# Side-chain changes in an antibody Fv modelled against a PRC-barrel protein

A loop methionine, set between two glycines and reached by both antibody chains, is the most distinctive residue of the site examined here. It belongs to a PRC-barrel domain-containing protein from Candidatus Yanofskybacteria, of which the sequence shown may be a single domain. All structures and binding effects were predicted by computation, and none was measured.

Target: MRLSLSQKWVDKLVNLPETGMGYQIVDVYLESGAIVRKILVINCEELVIHPPWTFFENDIQDICLSPQNKQA

Starting Fv: VH: EVQLQQSGPDLVKPGASVKISCKTSGYNFTSGSLHWVKQSHGKSLEWIGGIRPINGHPSYNQKFKDKATMTVDKSSSTGYMELRSLTSEDSAVYYCTRAQLSDDSNKLAQYWGQGTLVTVSS VL: DIQMTQTTSSLSASLGDRVTITCSASQGISDFVNWYQQKPDGTVKLLIYYTVYSSSGVPSRFSGSGSGTDYSLTISNLEPEDIATYYCQQDYYGLVTFGGGTKLEIK

Folding the sequences together gives this model.
Amino acid sequence: MRLSLSQKWVDKLVNLPETGMGYQIVDVYLESGAIVRKILVINCEELVIHPPWTFFENDIQDICLSPQNKQA
Amino acid sequence: EVQLQQSGPDLVKPGASVKISCKTSGYNFTSGSLHWVKQSHGKSLEWIGGIRPINGHPSYNQKFKDKATMTVDKSSSTGYMELRSLTSEDSAVYYCTRAQLSDDSNKLAQYWGQGTLVTVSS
Amino acid sequence: DIQMTQTTSSLSASLGDRVTITCSASQGISDFVNWYQQKPDGTVKLLIYYTVYSSSGVPSRFSGSGSGTDYSLTISNLEPEDIATYYCQQDYYGLVTFGGGTKLEIK
Repeated sequence: MRLSLSQKWVDKLVNLPETGMGYQIVDVYLESGAIVRKILVINCEELVIHPPWTFFENDIQDICLSPQNKQA
Repeated sequence: EVQLQQSGPDLVKPGASVKISCKTSGYNFTSGSLHWVKQSHGKSLEWIGGIRPINGHPSYNQKFKDKATMTVDKSSSTGYMELRSLTSEDSAVYYCTRAQLSDDSNKLAQYWGQGTLVTVSS
Repeated sequence: DIQMTQTTSSLSASLGDRVTITCSASQGISDFVNWYQQKPDGTVKLLIYYTVYSSSGVPSRFSGSGSGTDYSLTISNLEPEDIATYYCQQDYYGLVTFGGGTKLEIK
């Protein structure tokens, strides 16, 4: 599932470093209080959401880069 | 369709500089980033860095920080990478690449230029 | 830095075979592993991203698996166009590193 981000999220993400070649890894904080972790954002503007998660752009409370982790 | 067309091969002398171009089409150039990858003959791929055309902010692999300079020209939808103080170690094929989310499948794709051969000879 | 190791540098298989190419990371990389195909003419293509997801236009016979430090690319039903070198790649820590490659030949 792809989800296009509104400009406010695009503007936030373009000022944050990429994780890889053309993408960032983010945690998405939903208005419900749920946190969807380790989501790919392509080109600062498209979320790539894989099952079982489904949500819409207006459900998003915040988007932050996922913390870097060494082997847990 | 997304296309990345690189400048032709270069034969250069040690100590010189070379500037490789990557002309893009088929997408909004200011969206996302453009990345550069090196491949020496018979060796693996090495990431050089990436640059965001919207603001010109480069990110470099530390190994290449003093060797490569990435720039963009938004008016021509073209990225550039300049390699300076060339040595035989810099002889390689250099690729530009861009990630894109496919409209048809909602899957990640990467588009690569055809590669630019740089040969440094005395 | 995180090293990606492909211990098998060359592999021969017959058409129709199932082929598995392996890759090991020097530390855990949280499934942020991509697989690339490079044809003999130099053409590079992303096959698999985030360990398991197929890139756009990639045949279903290509699949990825793994976790922690150990990852694999599997090609079911090998076809003539699959003659290539295959690279694993990690990019979780803001540093992109590639494996040494596995050259696949069809006998």

Numbering is sequential along each chain. Binder residues are labelled VH or VL, and unlabelled residues belong to the target. In the starting model, the methionine, M21, lay against VH H35, VH W47 and VL V96. Nearby, E18 formed hydrogen bonds with CDR-H1, while CDR-H3 extended over I42 and V48 towards R2. The light chain covered Y23, I25, K38, L40 and the loop from P67 to K70. Each candidate was built on, and compared with, the best design at that point, called the baseline.

## 1. VH H57→K

With VH H57→K, predicted affinity was essentially unchanged. Neither histidine nor lysine at this CDR-H2 position kept a steady contact with the target, so the added positive charge had no evident partner. A hydrogen bond appeared elsewhere, between VL N34 and Y23, without a discernible benefit. The starting design remained the baseline.

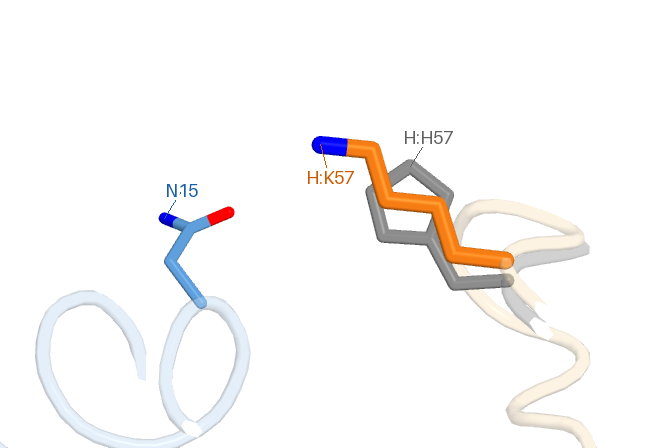
VH H57→K near target N15, with the old side chain in gray, the new one in orange and target residues in blue. Only one of the repeated predictions is pictured each time, with dashes for its possible hydrogen bonds; the text counts only contacts that most of the models share.

## 2. VH Q110→P

The candidate carrying VH Q110→P came out behind in the prediction and was dropped. The CDR-H3 glutamine had only grazed M21, and proline made no lasting contact. More telling were the losses along the loop: VH D103 gave up its salt bridge to R2, VH N106 left R2, and VH L108 moved from I42 to Y23. Proline restricts the backbone and may have reshaped CDR-H3, at a cost that a new salt bridge between VH R52 and E18 did not cover.

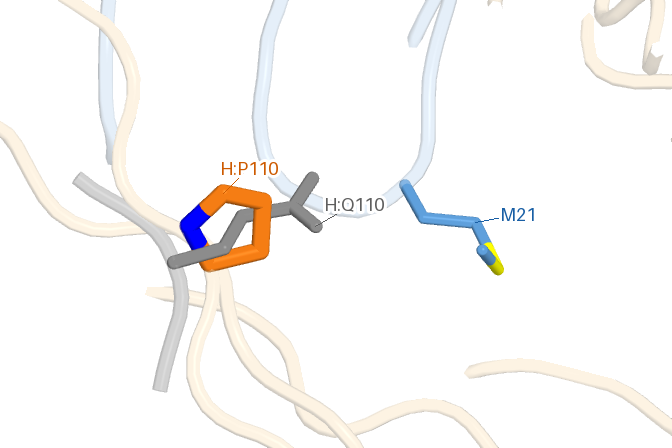
VH Q110→P beside target M21.

## 3. VH N106→D

VH N106→D left the prediction about level, and the baseline stood. In CDR-H3, the asparagine had rested against R2. Aspartate formed a salt bridge with that arginine, touched M1 and hydrogen-bonded to its backbone. However, VH D103 lost its own salt bridge to R2. An acid suited this positive patch, but apparently replaced an existing charge pair instead of adding to it.

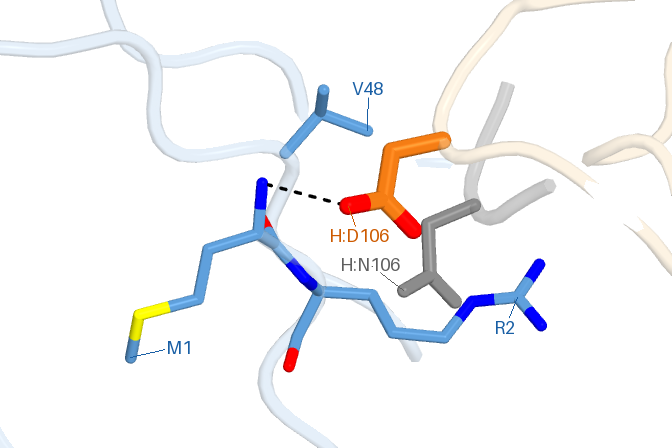
VH N106→D with target M1, R2 and V48.

## 4. VH N106→K

Predicted affinity decreased with VH N106→K. Lysine lost the contact that asparagine had made with R2 and merely brushed M1 and V48. Since aspartate had been tolerated here, repulsion from R2, and perhaps from the target's amino terminus, is a reasonable inference. The hydrogen bond from VL N34 to Y23 appeared again, but the change was not kept.

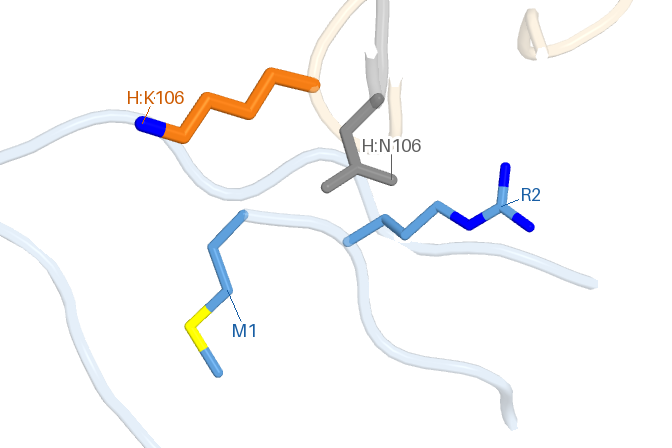
VH N106→K with target M1 and R2.

## 5. VL Y93→A

VL Y93→A made little difference to predicted affinity and was not adopted. The CDR-L3 tyrosine had lain along Q68, N69 and K70 and hydrogen-bonded to the N69 backbone, whereas alanine only skimmed Q68 and K70. Those contacts evidently contributed little on balance, possibly because a polar loop near the end of a chain offers an aromatic ring little shelter from water.

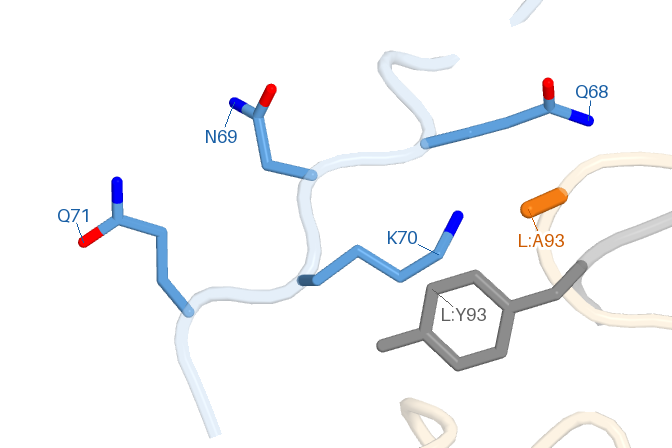
VL Y93→A alongside target Q68, N69, K70 and Q71.

## 6. VL Y50→D

VL Y50→D lowered predicted affinity, so the tyrosine stayed. This CDR-L2 residue had been in light contact with K38 and L40. Aspartate made a salt bridge to K38, but VL S30 switched its hydrogen bond to that lysine from side chain to backbone, and VL D91 no longer pressed against Y23. An exposed charge pair may have been too little compensation for these rearrangements and for placing a carboxylate near the nonpolar L40.

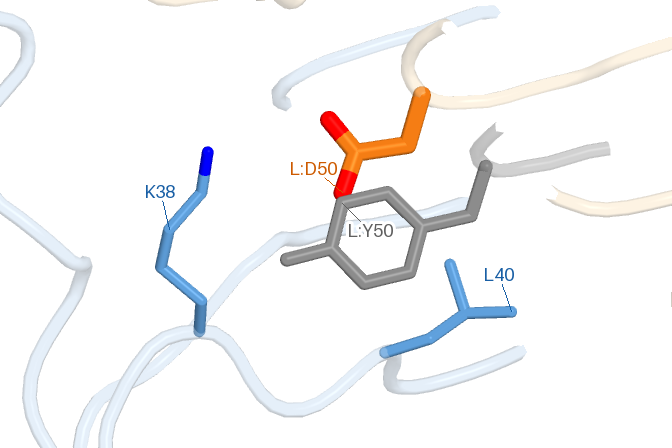
VL Y50→D with target K38 and L40.

## 7. VH S31→D/R98→Y/A99→R

The combination VH S31→D/R98→Y/A99→R fell far behind in the prediction and was discarded. Previously, VH S31 in CDR-H1 had hydrogen-bonded to E45. In CDR-H3, VH R98 had grazed N43, and VH A99 had sat against G22 with its backbone bonded to N43. The new complex could not be modelled reliably, so its contacts are unknown. An aspartate facing E45 or an arginine confined near G22 could each be unfavorable, but no single change could be blamed.

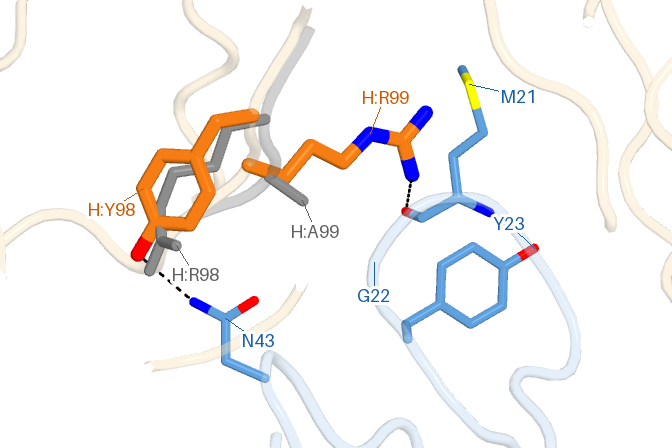
VH R98→Y/A99→R with target M21, G22, Y23 and N43.

## 8. VL F32→M

After VL F32→M, predicted affinity stayed roughly where it was. The CDR-L1 phenylalanine had covered I25, K38 and L40, while methionine met T19 in an altered pose. VH V37 and VH Q110 engaged M21 and VH L108 reached Y23, but the heavy chain lost hydrogen bonds to G22 and N43 and its salt bridge to R2. These gains and losses may have cancelled, and the baseline was retained.

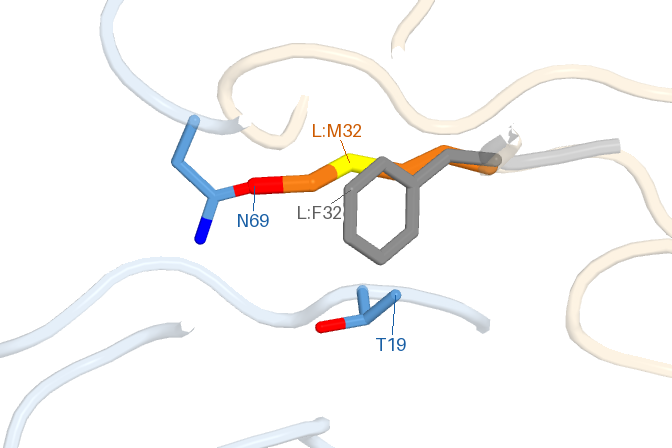
VL F32→M with target T19 and N69, the old binder being laid onto the new pose.

## 9. VH S33→A/N106→Y and VL G28→N

Together, VH S33→A/N106→Y and VL G28→N decreased predicted affinity, and none was carried forward. Alanine in CDR-H1 removed the serine hydroxyl that had bonded to E18, although it still touched the glutamate and bonded to it through the backbone. Tyrosine made only marginal contact with R2, and VL position 28 in CDR-L1 had no steady partner before or after. The salt bridge from VH D103 to R2 and the hydrogen bond from VL S30 to K38 also disappeared. Weaker polar pairing is a plausible cause, though the changes were not separated.

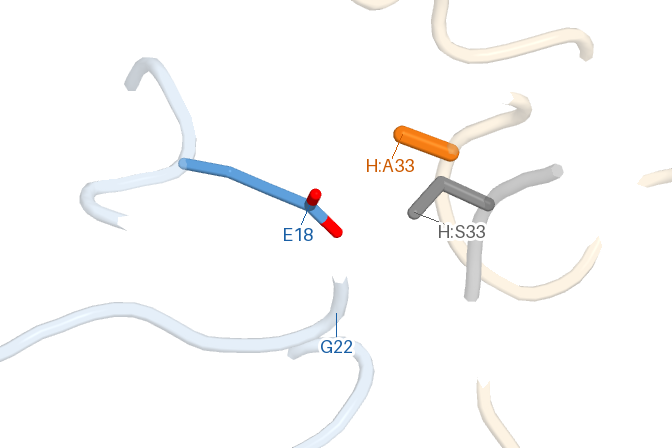
VH S33→A with target E18 and G22.

## 10. VH G32→F

The prediction placed VH G32→F behind the baseline, which was kept. The CDR-H1 glycine had scarcely reached N43, whereas phenylalanine lay directly against it. The hydrogen bond to N43 passed from the backbone of VH A99 to that of VH S31, which lost its bond to E45, and VH L101 parted from R2. The ring seems to have displaced useful neighbors in exchange for contact with a polar residue.

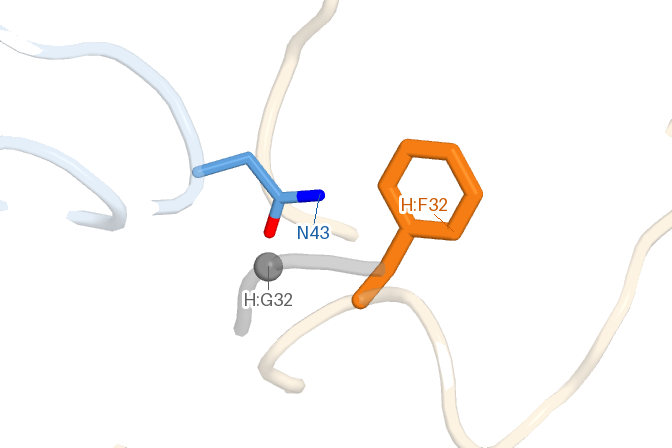
VH G32→F next to target N43.

## 11. VH H57→K and VL Y93→E/G94→Q

Predicted affinity increased with VH H57→K and VL Y93→E/G94→Q, and this candidate became the baseline. The lysine just reached N15, while glutamate gave up the tyrosine's contacts with Q68 to K70. In CDR-L3, glutamine replaced a glycine that had skimmed E18, T19 and Q68, and it settled against the ring of P17. VL N34 also bonded to Y23. Because VH H57→K alone and removal of the tyrosine had each been neutral, the P17 contact is an attractive explanation, but an effect of the glutamate or of the combination could not be excluded.

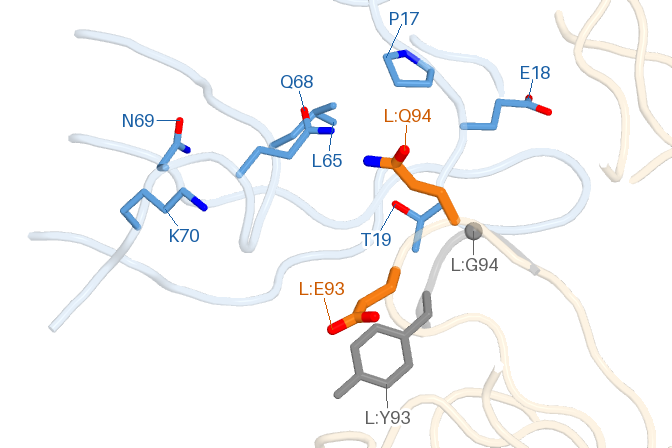
VL Y93→E/G94→Q with target P17, E18, T19, L65, Q68, N69 and K70.

## 12. VL D91→G

VL D91→G came out ahead in the prediction and was carried into the baseline. The CDR-L3 aspartate had been lodged against G20 and Y23, hydrogen-bonding to the tyrosine. Glycine bonded to Y23 through its backbone instead, and the bond from VL N34 to Y23 was lost. Fewer contacts thus accompanied a better result. Burying a carboxylate without a positive partner is costly, and glycine probably avoided that cost while still satisfying Y23.

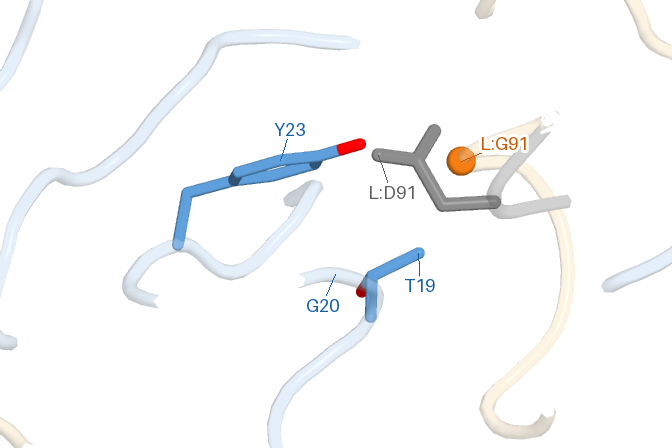
VL D91→G with target T19, G20 and Y23.

## 13. VH T97→R

A large decrease in predicted affinity followed VH T97→R, which was rejected. In the baseline, this threonine at the base of CDR-H3 lay against M21. Arginine kept that contact and added a hydrogen bond to the M21 backbone, but VH D103 lost its salt bridge to R2, VL S30 drew back from K38 and VL Q94 left P17. A long, charged side chain probably fitted poorly in the enclosed space around the methionine, disturbing both chains.

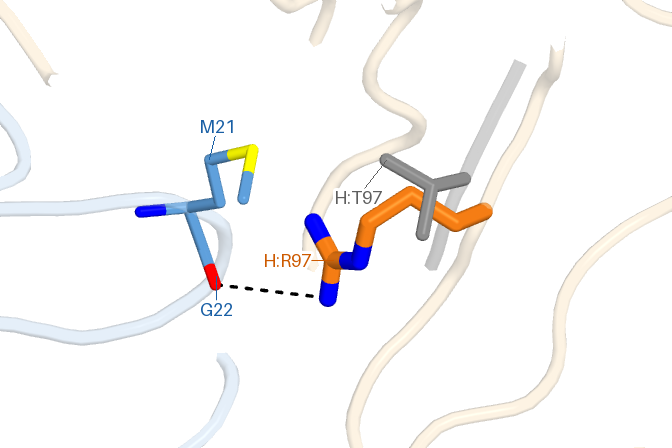
VH T97→R with target M21 and G22.

## 14. VH G32→R/H35→M and VL G91→D

With VH G32→R/H35→M and VL G91→D, the candidate finished far behind in the prediction and was set aside. Arginine leaned on N43 and, as with phenylalanine at this position, VH S31 lost its bond to E45. Methionine touched M21 and G22 but lacked the histidine's hydrogen bonds to E18 and the G22 backbone. Aspartate returned to Y23, reversing the favorable change of candidate 12. In addition, VH W47 shifted from M21 to G20, and VH R52 lost its nonpolar contact with V14. Each change was a plausible liability, but their shares were unresolved.

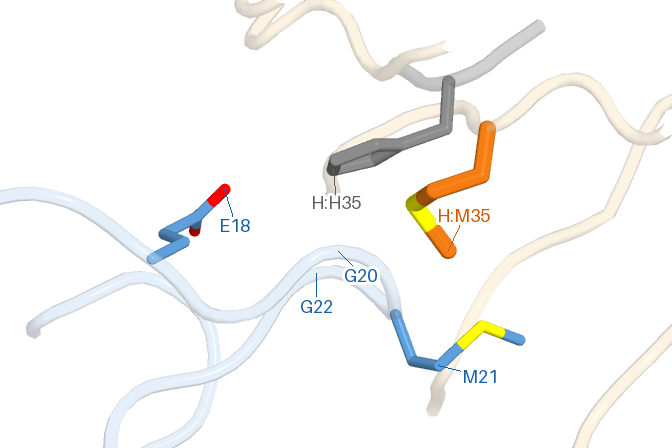
VH H35→M with target E18, G20, M21 and G22.

## 15. VH A99→L

VH A99→L raised predicted affinity and entered the baseline. Alanine had rested only against G22, whereas leucine also reached M21, Y23 and I42 and preserved the backbone hydrogen bond to N43. VH T97 lost its contact with M21. The branched, uncharged side chain appears to have filled a hydrophobic recess that alanine left partly empty.

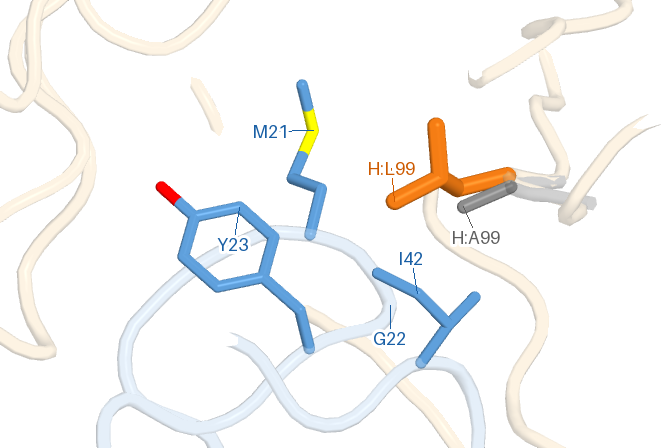
VH A99→L among target M21, G22, Y23 and I42.

## The final design and the preferences of the site

Candidate 15 was the best design overall. It carried VH H57→K/A99→L and VL D91→G/Y93→E/G94→Q, had a confidently modelled interface, and came out far ahead of the starting Fv in the prediction.

Final Fv: VH: EVQLQQSGPDLVKPGASVKISCKTSGYNFTSGSLHWVKQSHGKSLEWIGGIRPINGKPSYNQKFKDKATMTVDKSSSTGYMELRSLTSEDSAVYYCTRLQLSDDSNKLAQYWGQGTLVTVSS VL: DIQMTQTTSSLSASLGDRVTITCSASQGISDFVNWYQQKPDGTVKLLIYYTVYSSSGVPSRFSGSGSGTDYSLTISNLEPEDIATYYCQQGYEQLVTFGGGTKLEIK

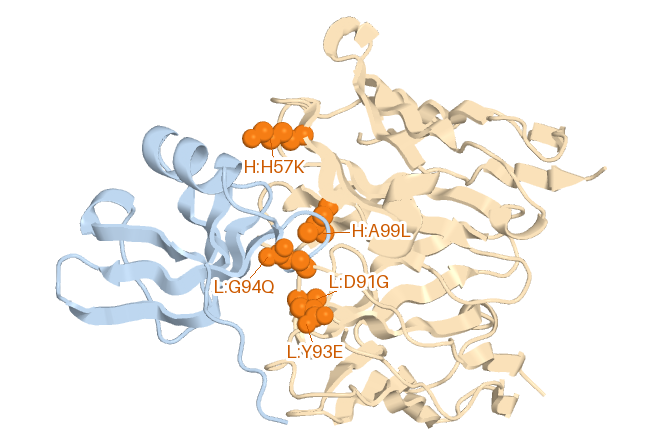
The final complex, with the target in pale blue, the binder in pale orange and side chains that differ from the start as orange spheres.

The predictions favor a close, uncharged fit around M21, G22, Y23 and I42. Leucine suited VH 99, with VH W47 and VL V96 enclosing M21 and leucines at VH 101 and VH 108 covering I42. Glycine was preferred to aspartate at VL 91, where the backbone sufficed to bond with Y23.

Around this center, the favored models retained hydrogen bonds from VH S33 and VH H35 to E18, from VH S31 to E45, and from VH R52 to the backbone of V14 and L16. Asparagine or aspartate suited VH 106 beside R2. Glutamine at VL 94 may help by reaching P17, while VL 93 did not need an aromatic ring.

The predictions argue against arginine at VH 97, bulk at VH 32, lysine at VH 106, proline at VH 110 and aspartate at VL 50. New salt bridges at the rim brought no net predicted gain where they displaced existing bonds. The changes that helped on their own removed an apparently buried charge or extended nonpolar contact while preserving a hydrogen bond to the same target residue.